Reading the interface of a minibinder for a TIGR03089 family protein

The surface this binder covers combines an exposed strand edge, nearby helices and a loop that mixes nonpolar and charged side chains. It belongs to a TIGR03089 family protein from Rothia terrae, and the sequence shown may be one domain of that protein. All structures and binding effects here are inferred by computation, not observed in experiments.

Target sequence: MSSLSVSRFLETLKKRQSPSLIWYSAPGERVELSGRVFDNWVAKTANFLVEELDVEVEDSVMLPPQLHWRTLAIAVAGLQVGATIVQHAEDARAAFAFSPEDLDGADAEYAVLIERSALGMRYMGEVPASLDAVDYAAEVRSFADVYMGFNHPETTTPAFESLSHAEILHAANNLAEKLPQALPSAIQAVEISGDLTHPSTLTQFFAAQIAGYATVVLDPEIDFESTGRRDKIFSDEKALPYPSL

Starting binder, 75 residues: MDVVRMDLSPNNPYPLTIERDPDGRGLTLTFDFPDGRIYVHYPSSDSPEDVARRARLREQLDANGYDPDEIDRLL

Backbone model:
Amino acid sequence: MSSLSVSRFLETLKKRQSPSLIWYSAPGERVELSGRVFDNWVAKTANFLVEELDVEVEDSVMLPPQLHWRTLAIAVAGLQVGATIVQHAEDARAAFAFSPEDLDGADAEYAVLIERSALGMRYMGEVPASLDAVDYAAEVRSFADVYMGFNHPETTTPAFESLSHAEILHAANNLAEKLPQALPSAIQAVEISGDLTHPSTLTQFFAAQIAGYATVVLDPEIDFESTGRRDKIFSDEKALPYPSL
Amino acid sequence: MDVVRMDLSPNNPYPLTIERDPDGRGLTLTFDFPDGRIYVHYPSSDSPEDVARRARLREQLDANGYDPDEIDRLL
Repeated sequence: MSSLSVSRFLETLKKRQSPSLIWYSAPGERVELSGRVFDNWVAKTANFLVEELDVEVEDSVMLPPQLHWRTLAIAVAGLQVGATIVQHAEDARAAFAFSPEDLDGADAEYAVLIERSALGMRYMGEVPASLDAVDYAAEVRSFADVYMGFNHPETTTPAFESLSHAEILHAANNLAEKLPQALPSAIQAVEISGDLTHPSTLTQFFAAQIAGYATVVLDPEIDFESTGRRDKIFSDEKALPYPSL
Repeated sequence: MDVVRMDLSPNNPYPLTIERDPDGRGLTLTFDFPDGRIYVHYPSSDSPEDVARRARLREQLDANGYDPDEIDRLL
């Protein structure tokens, strides 16, 4: 398998009939995206990044560390258009956050707010009058569900400060070859957890998808352990935590 | 009434499937949007937490073109 681009990854992913991304949050909230639907979100977001936020290849995009089905789509779209994912807003083209206070003092050209609620059509929190923020949920819906732009990474384009786009995808393919051997045959999904801005998180996400597993993401702000919800979710989804490899 | 499909207002052409929870804790709302399949729990209790959650959900339902009063009648 030669070098895998994000575009090639998405071409393969959108052909899967099974769910690609499963999100759990507050009691009863579950979001299920097929590979095709996840690809549609990534494409809309990629067009949004280029057309609305003027993101160019090697521009920095700050993302919040918390996993969310929307931030996973934003991260993958950022990689598709050749952006570098960063933890800080200094000189970033765009800074994304779930809350206005996380954008306070940000040195980015565009401040972008992300609605957390699955049913949210727009940002529902209070936004200070002093903050000129773009509403991701409201704006992204109007963009095409096929990536129309010409921006894409070169092999050496940084995906993260520490790793190029090619290095992330190479690592993901290597992990994907090992993953089925580390999991019982009955398992159909793996949990992805951790800091979204750390390269290992997206590498594991790509690896799980390449290996044919659904990915389960539990809202990091919700206590799934003390309520017994985590065990029930894993049973229902036939899931295990991403294994040590 | 275990499963109901709600025909939708002119503002939202996508049907909503509503199931009563077997334990009487509320309704499971399933939305089959082009943007993804979304499940939301609509609680029945009058605890302050559940009252607040229903108020937020009613606002979101209305914004998506569903009639929250019709959903309340199914509790």

The binder's fourth strand pairs with the target's strand edge through backbone hydrogen bonds, from binder Arg37 to target Glu32 and from binder Tyr39 to target Arg30. Several binder side chains gather around target Leu119, and the binder's first helix lies along the loop that holds it. Each mutant is made from the best design so far, called the incumbent, and compared with it.

1. Q: Binder Asn64, in the first helix, hydrogen-bonds to the backbone of target Leu119 and rests against Met121. What does N64T do? A: It is expected to reduce affinity, so Asn64 stays. The mutant cannot be placed reliably on the target, but short, branched threonine may be unable to reach that backbone.

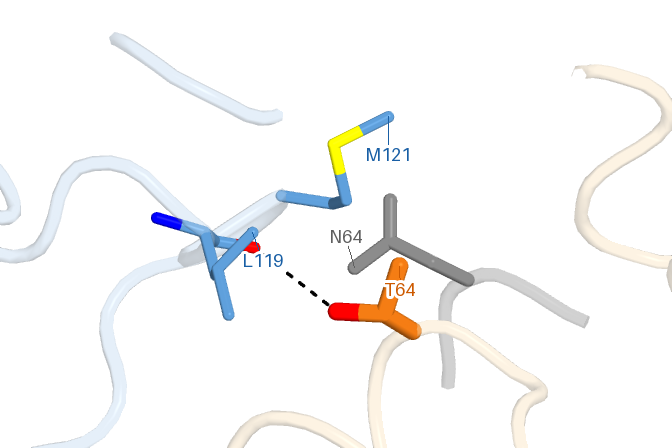
N64T beside target Leu119 and Met121, with the old side chain in gray, the new one in orange and target residues in blue. Each close-up shows one of several predicted models, with close polar atoms joined by dashes; the text goes by what most predictions agree on, which may be fewer bonds.

2. Q: Binder Ile38, in the fourth strand, touches target Val31, Ala118 and Leu119. How does trimming it with I38V fare? A: Predicted binding is about the same, and the incumbent stays. Valine keeps Val31 and Ala118 but loses Leu119, which other binder side chains may cover well enough.

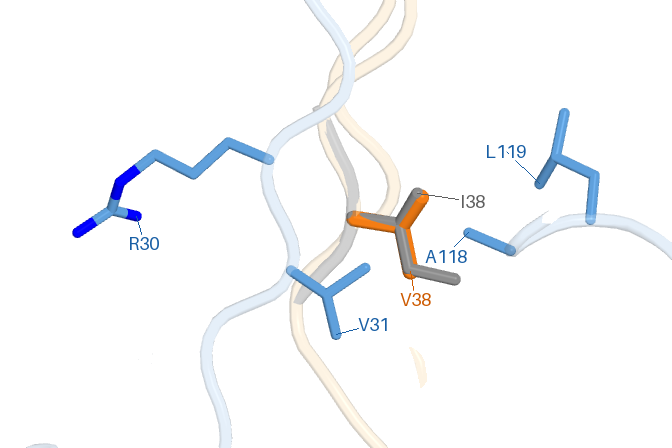
I38V with target Arg30, Val31, Ala118 and Leu119.

3. Q: Binder Gly36, also in the fourth strand, only grazes target Glu32, Leu33 and Val37. What follows when G36F adds an aromatic ring? A: The mutant is predicted to bind far worse and is set aside. No dependable bound structure emerges. The ring may crowd the paired strands, or the backbone may need a shape that glycine adopts easily.

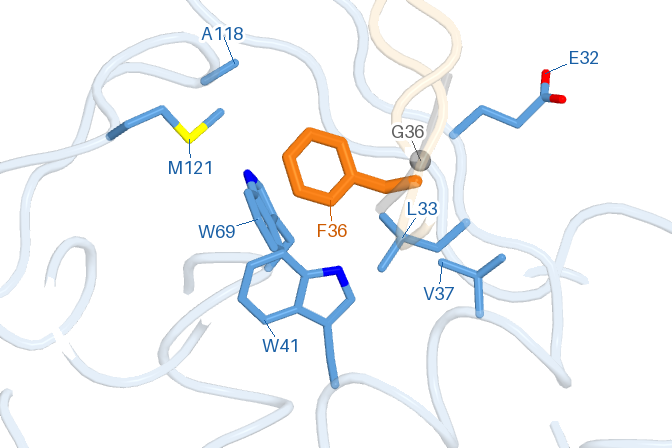
G36F among target residues including Glu32, Leu33, Val37 and Trp41.

4. Q: Binder Phe31 and Val40, in the third and fourth strands, both lean on target Leu119. What do F31K and V40I do together? A: The pair is predicted to be very damaging and is dropped, with its contacts uncertain. Charged lysine in a nonpolar cluster is a plausible cause, though the extra bulk of isoleucine could also contribute.

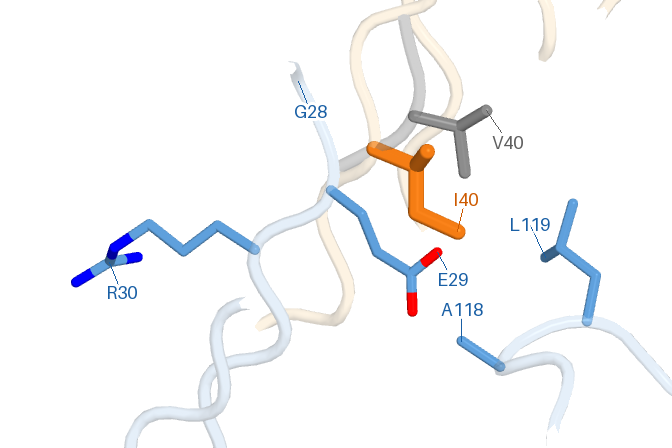
V40I with target Gly28, Glu29, Arg30, Ala118 and Leu119.

5. Q: In the binder's first helix, Gln60 hydrogen-bonds to target Ser117 and touches Leu119, while Asp62 has no lasting target contact. How does the combination of Q60V and D62E compare? A: It ranks far lower, and neither mutation is kept. Its placement is unresolved. Valine has no side-chain hydrogen bond to offer and suits helices poorly, which may explain the loss, but the mutations are not tested apart.

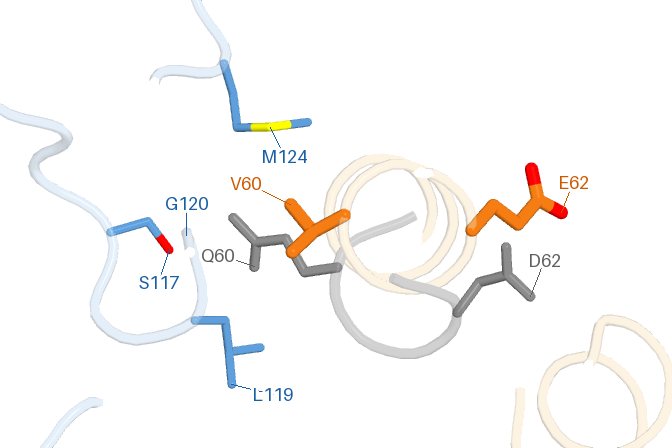
Q60V and D62E with target Ser117, Leu119, Gly120 and Met124.

6. Q: Binder Glu59, in the same helix, lies against target Met124. What happens when E59Q removes its charge? A: Predicted binding is weaker, so glutamate remains. There is no trustworthy complex to inspect. Because the side chains are similar in size, lost attraction to nearby target Arg122 is a reasonable guess.

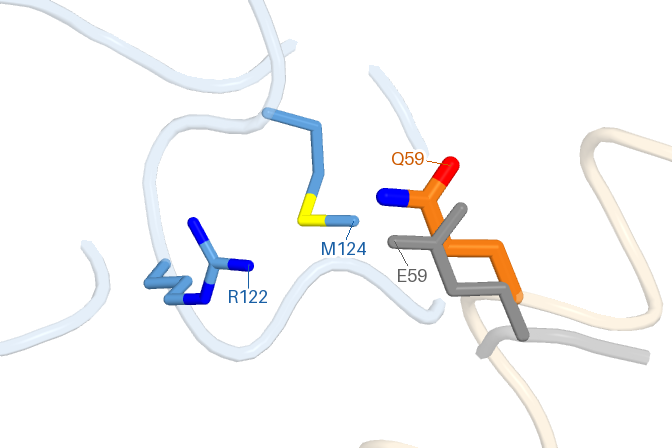
E59Q with target Arg122 and Met124.

7. Q: Binder Asn64 still reaches the target's Leu119 backbone and Met121. What does N64R do there? A: It is expected to enhance affinity greatly, and this mutant becomes the incumbent. Arginine preserves those interactions and adds packing against Leu119, despite approaching the like charge of target Arg141. Among other shifts, binder Glu59 gains a salt bridge to target Arg122 and binder Gln60 meets target Gly120, while contacts with target Val31 and Gly28 lapse. A long hydrogen-bond donor may seat the helix against the loop in a way threonine cannot.

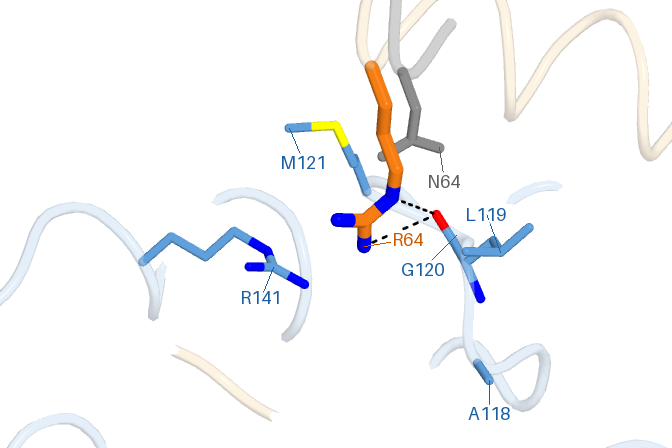
N64R with target Ala118, Leu119, Gly120, Met121 and Arg141.

8. Q: Binder Tyr39 pairs its backbone with target Arg30 and also rests against it, while binder Ala63, in the helix, just brushes target Met121. What comes of Y39T with A63D? A: The mutant is predicted to bind better, so both mutations join N64R in the incumbent. Thr39 keeps the backbone bond without the packing, and Asp63 forms a salt bridge with target Arg122. That charge pairing is a plausible source of the gain, although neither mutation is tested alone.

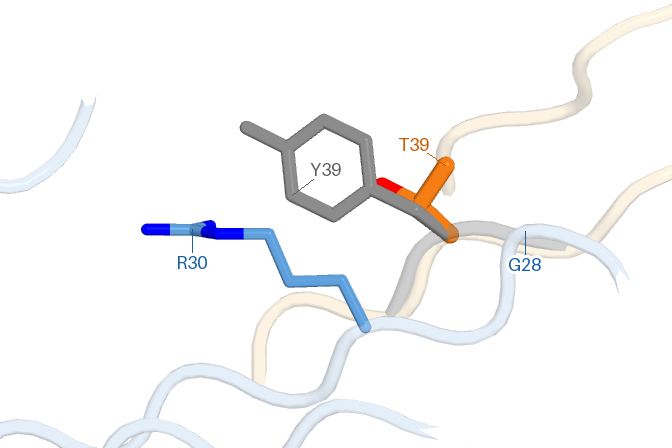
Y39T with target Gly28 and Arg30.

9. Q: Binder Asp7 sits in a loop and makes no persistent target contact. Does D7P matter? A: It is predicted to be tolerated, without a gain, and is not adopted. Proline does not engage the target either, which probably explains the even result.

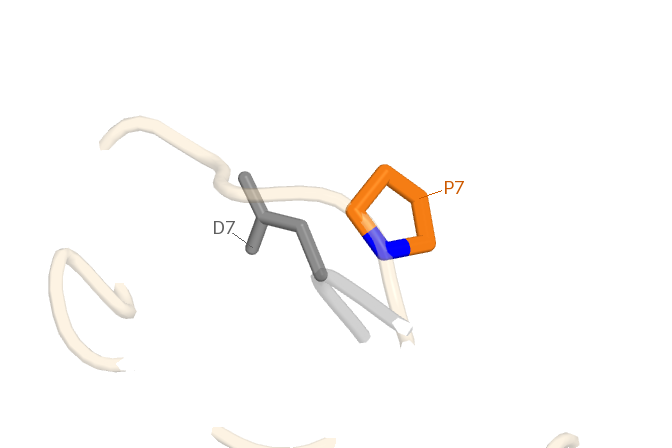
D7P, with no target residue near enough to draw.

10. Q: In the incumbent, binder His41 of the fourth strand touches target Pro27 and shares a backbone hydrogen bond with it. What is the effect of H41V? A: The mutant ranks about level, and histidine stays. Valine touches Pro27 without the hydrogen bond, suggesting that this bond adds little.

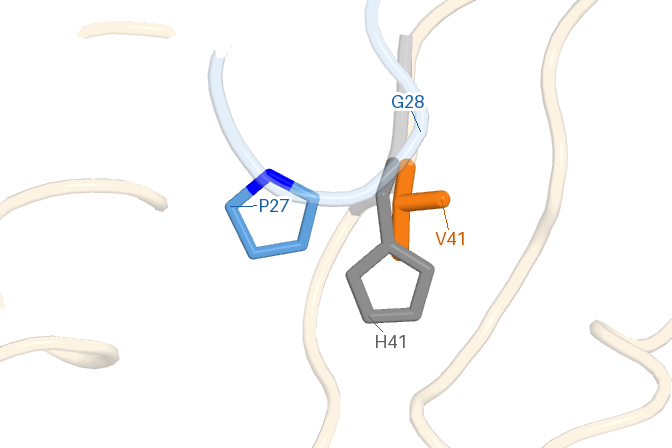
H41V with target Pro27 and Gly28.

11. Q: Binder Leu8, in a loop, has no regular target partner, whereas His41 meets target Pro27. How do L8A and H41L fare together? A: Predicted binding is essentially unchanged, as is the incumbent. Ala8 stays out of the interface and Leu41 rests on Pro27. Binder Ile38 regains target Val31, while binder Phe33 and Arg53 lose target Leu119 and Pro27 respectively, shifts that may be minor or may offset each other.

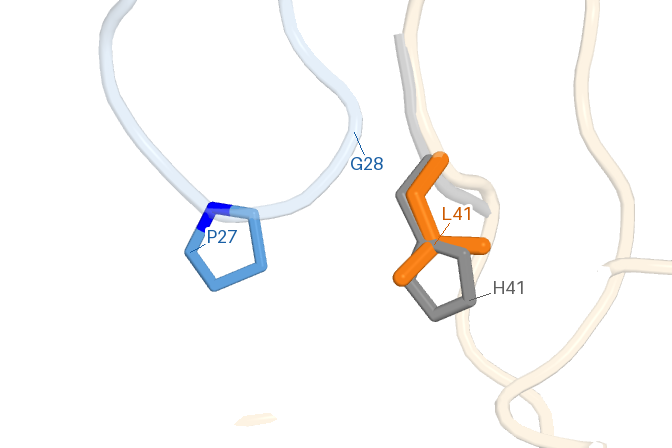
H41L with target Pro27 and Gly28.

12. Q: Binder His41 bonds to target Pro27, and binder Gln60 bonds to target Ser117 while touching Leu119 and Gly120. What about H41Q with Q60Y? A: Predicted binding is far weaker, and both are discarded. Gln41 only skims Pro27 and Gly28. Tyr60 lies against target Ser117, Leu119, Gly120 and Met124, and hydrogen-bonds to Glu115 in place of Ser117. Since position 41 accepts other changes, losing the fit of Gln60 is the likelier cause, though H41Q may share the blame.

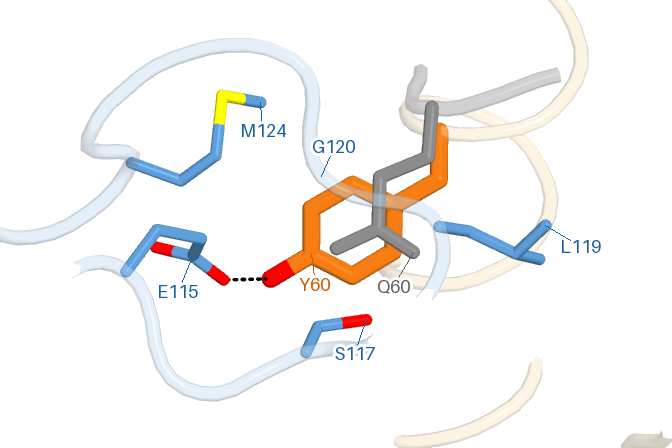
Q60Y with target Glu115, Ser117, Leu119, Gly120 and Met124.

13. Q: Binder Leu8 has no stable hold on the target. What does L8A do alone? A: It is expected to leave affinity about the same, so the incumbent stands. Alanine likewise finds no partner, suggesting that the interface does not depend on this loop side chain.

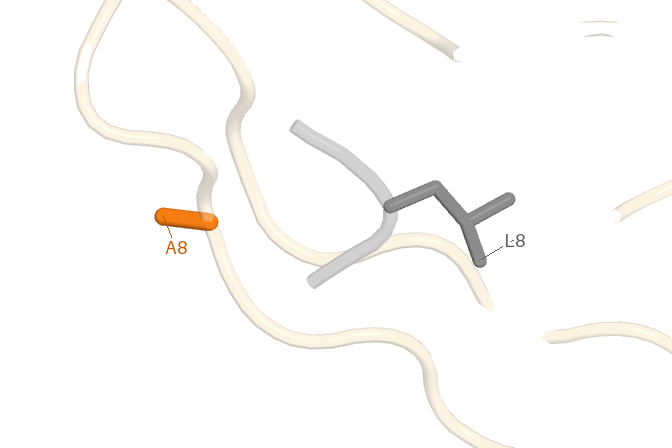
L8A, with the old binder overlaid on the new pose and no target residue close enough to draw.

14. Q: Binder Asp7 lies outside the interface, and His41 bonds to and touches target Pro27. Where does D7P with H41L rank? A: It ranks alongside the incumbent and is not carried forward. Pro7 remains unengaged, Leu41 touches Pro27 without the bond, and binder Phe33 loses target Leu119. Simple packing again seems sufficient at position 41.

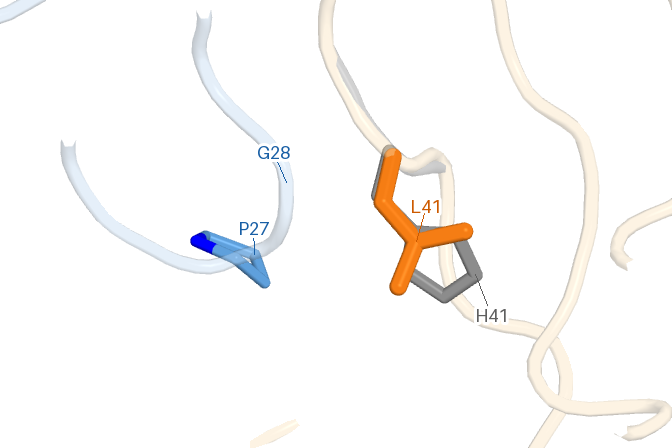
H41L beside target Pro27 and Gly28.

15. Q: Binder Gly36 makes only glancing contact with target Glu32, Leu33 and Val37. How does G36Y fare in the present incumbent? A: It is predicted to be severely damaging, and glycine stays. Tyrosine contacts target Val31, Leu33, Trp41 and Trp69, and hydrogen-bonds to Arg141 and the Ala118 backbone. These added contacts do not explain the loss. As with phenylalanine, fitting the ring may strain the backbone or the strand pairing.

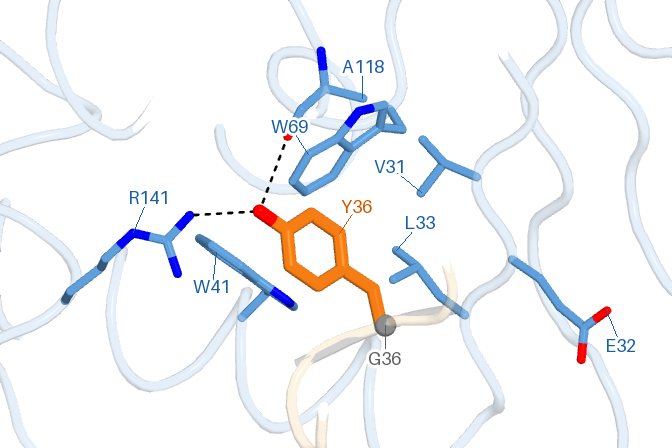
G36Y among target residues including Val31, Leu33, Trp41, Trp69, Ala118 and Arg141.

16. Q: Neither Asp7 nor Leu8 in the binder's loop consistently meets the target. What happens when D7P and L8A are combined? A: The mutant is predicted to bind about as well as the incumbent, which stays. Neither new residue makes lasting contact, so this loop appears peripheral to binding.

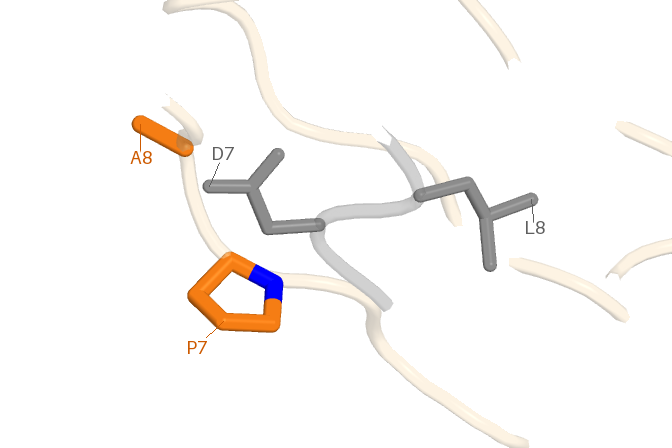
D7P and L8A, with no target residue within drawing range.

The best design overall is mutant 8, which carries Y39T, A63D and N64R. It is predicted to bind far better than the start, and its interface is modelled with confidence.

Final binder: MDVVRMDLSPNNPYPLTIERDPDGRGLTLTFDFPDGRITVHYPSSDSPEDVARRARLREQLDDRGYDPDEIDRLL

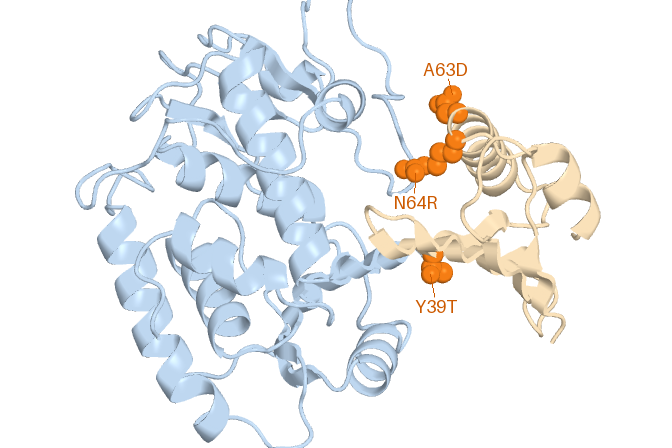
The whole final complex, with the target in pale blue, the binder in pale orange and the side chains changed by Y39T, A63D and N64R as orange spheres.

The predictions favor a binder that pairs with the target's strand edge and surrounds target Leu119. Binder positions 37 and 39 supply backbone hydrogen bonds, with threonine sufficient at 39, while binder Asp35 meets target Trp41. Nonpolar side chains at binder positions 31, 33, 38 and 40 cover Leu119. Along the binder's helix, the favored set is glutamine at 60 for target Ser117, a long donor such as arginine at 64 for the Leu119 backbone and Met121, and acidic residues at 59 and 63 facing target Arg122.

Binder positions 7, 8 and 41 allow some variety without predicted gain. The predictions argue against aromatic rings in place of binder Gly36, threonine at 64 and loss of the charge at 59. On the evidence of paired mutations only, they also discourage replacing binder Gln60 or putting a charge into the cluster around target Leu119.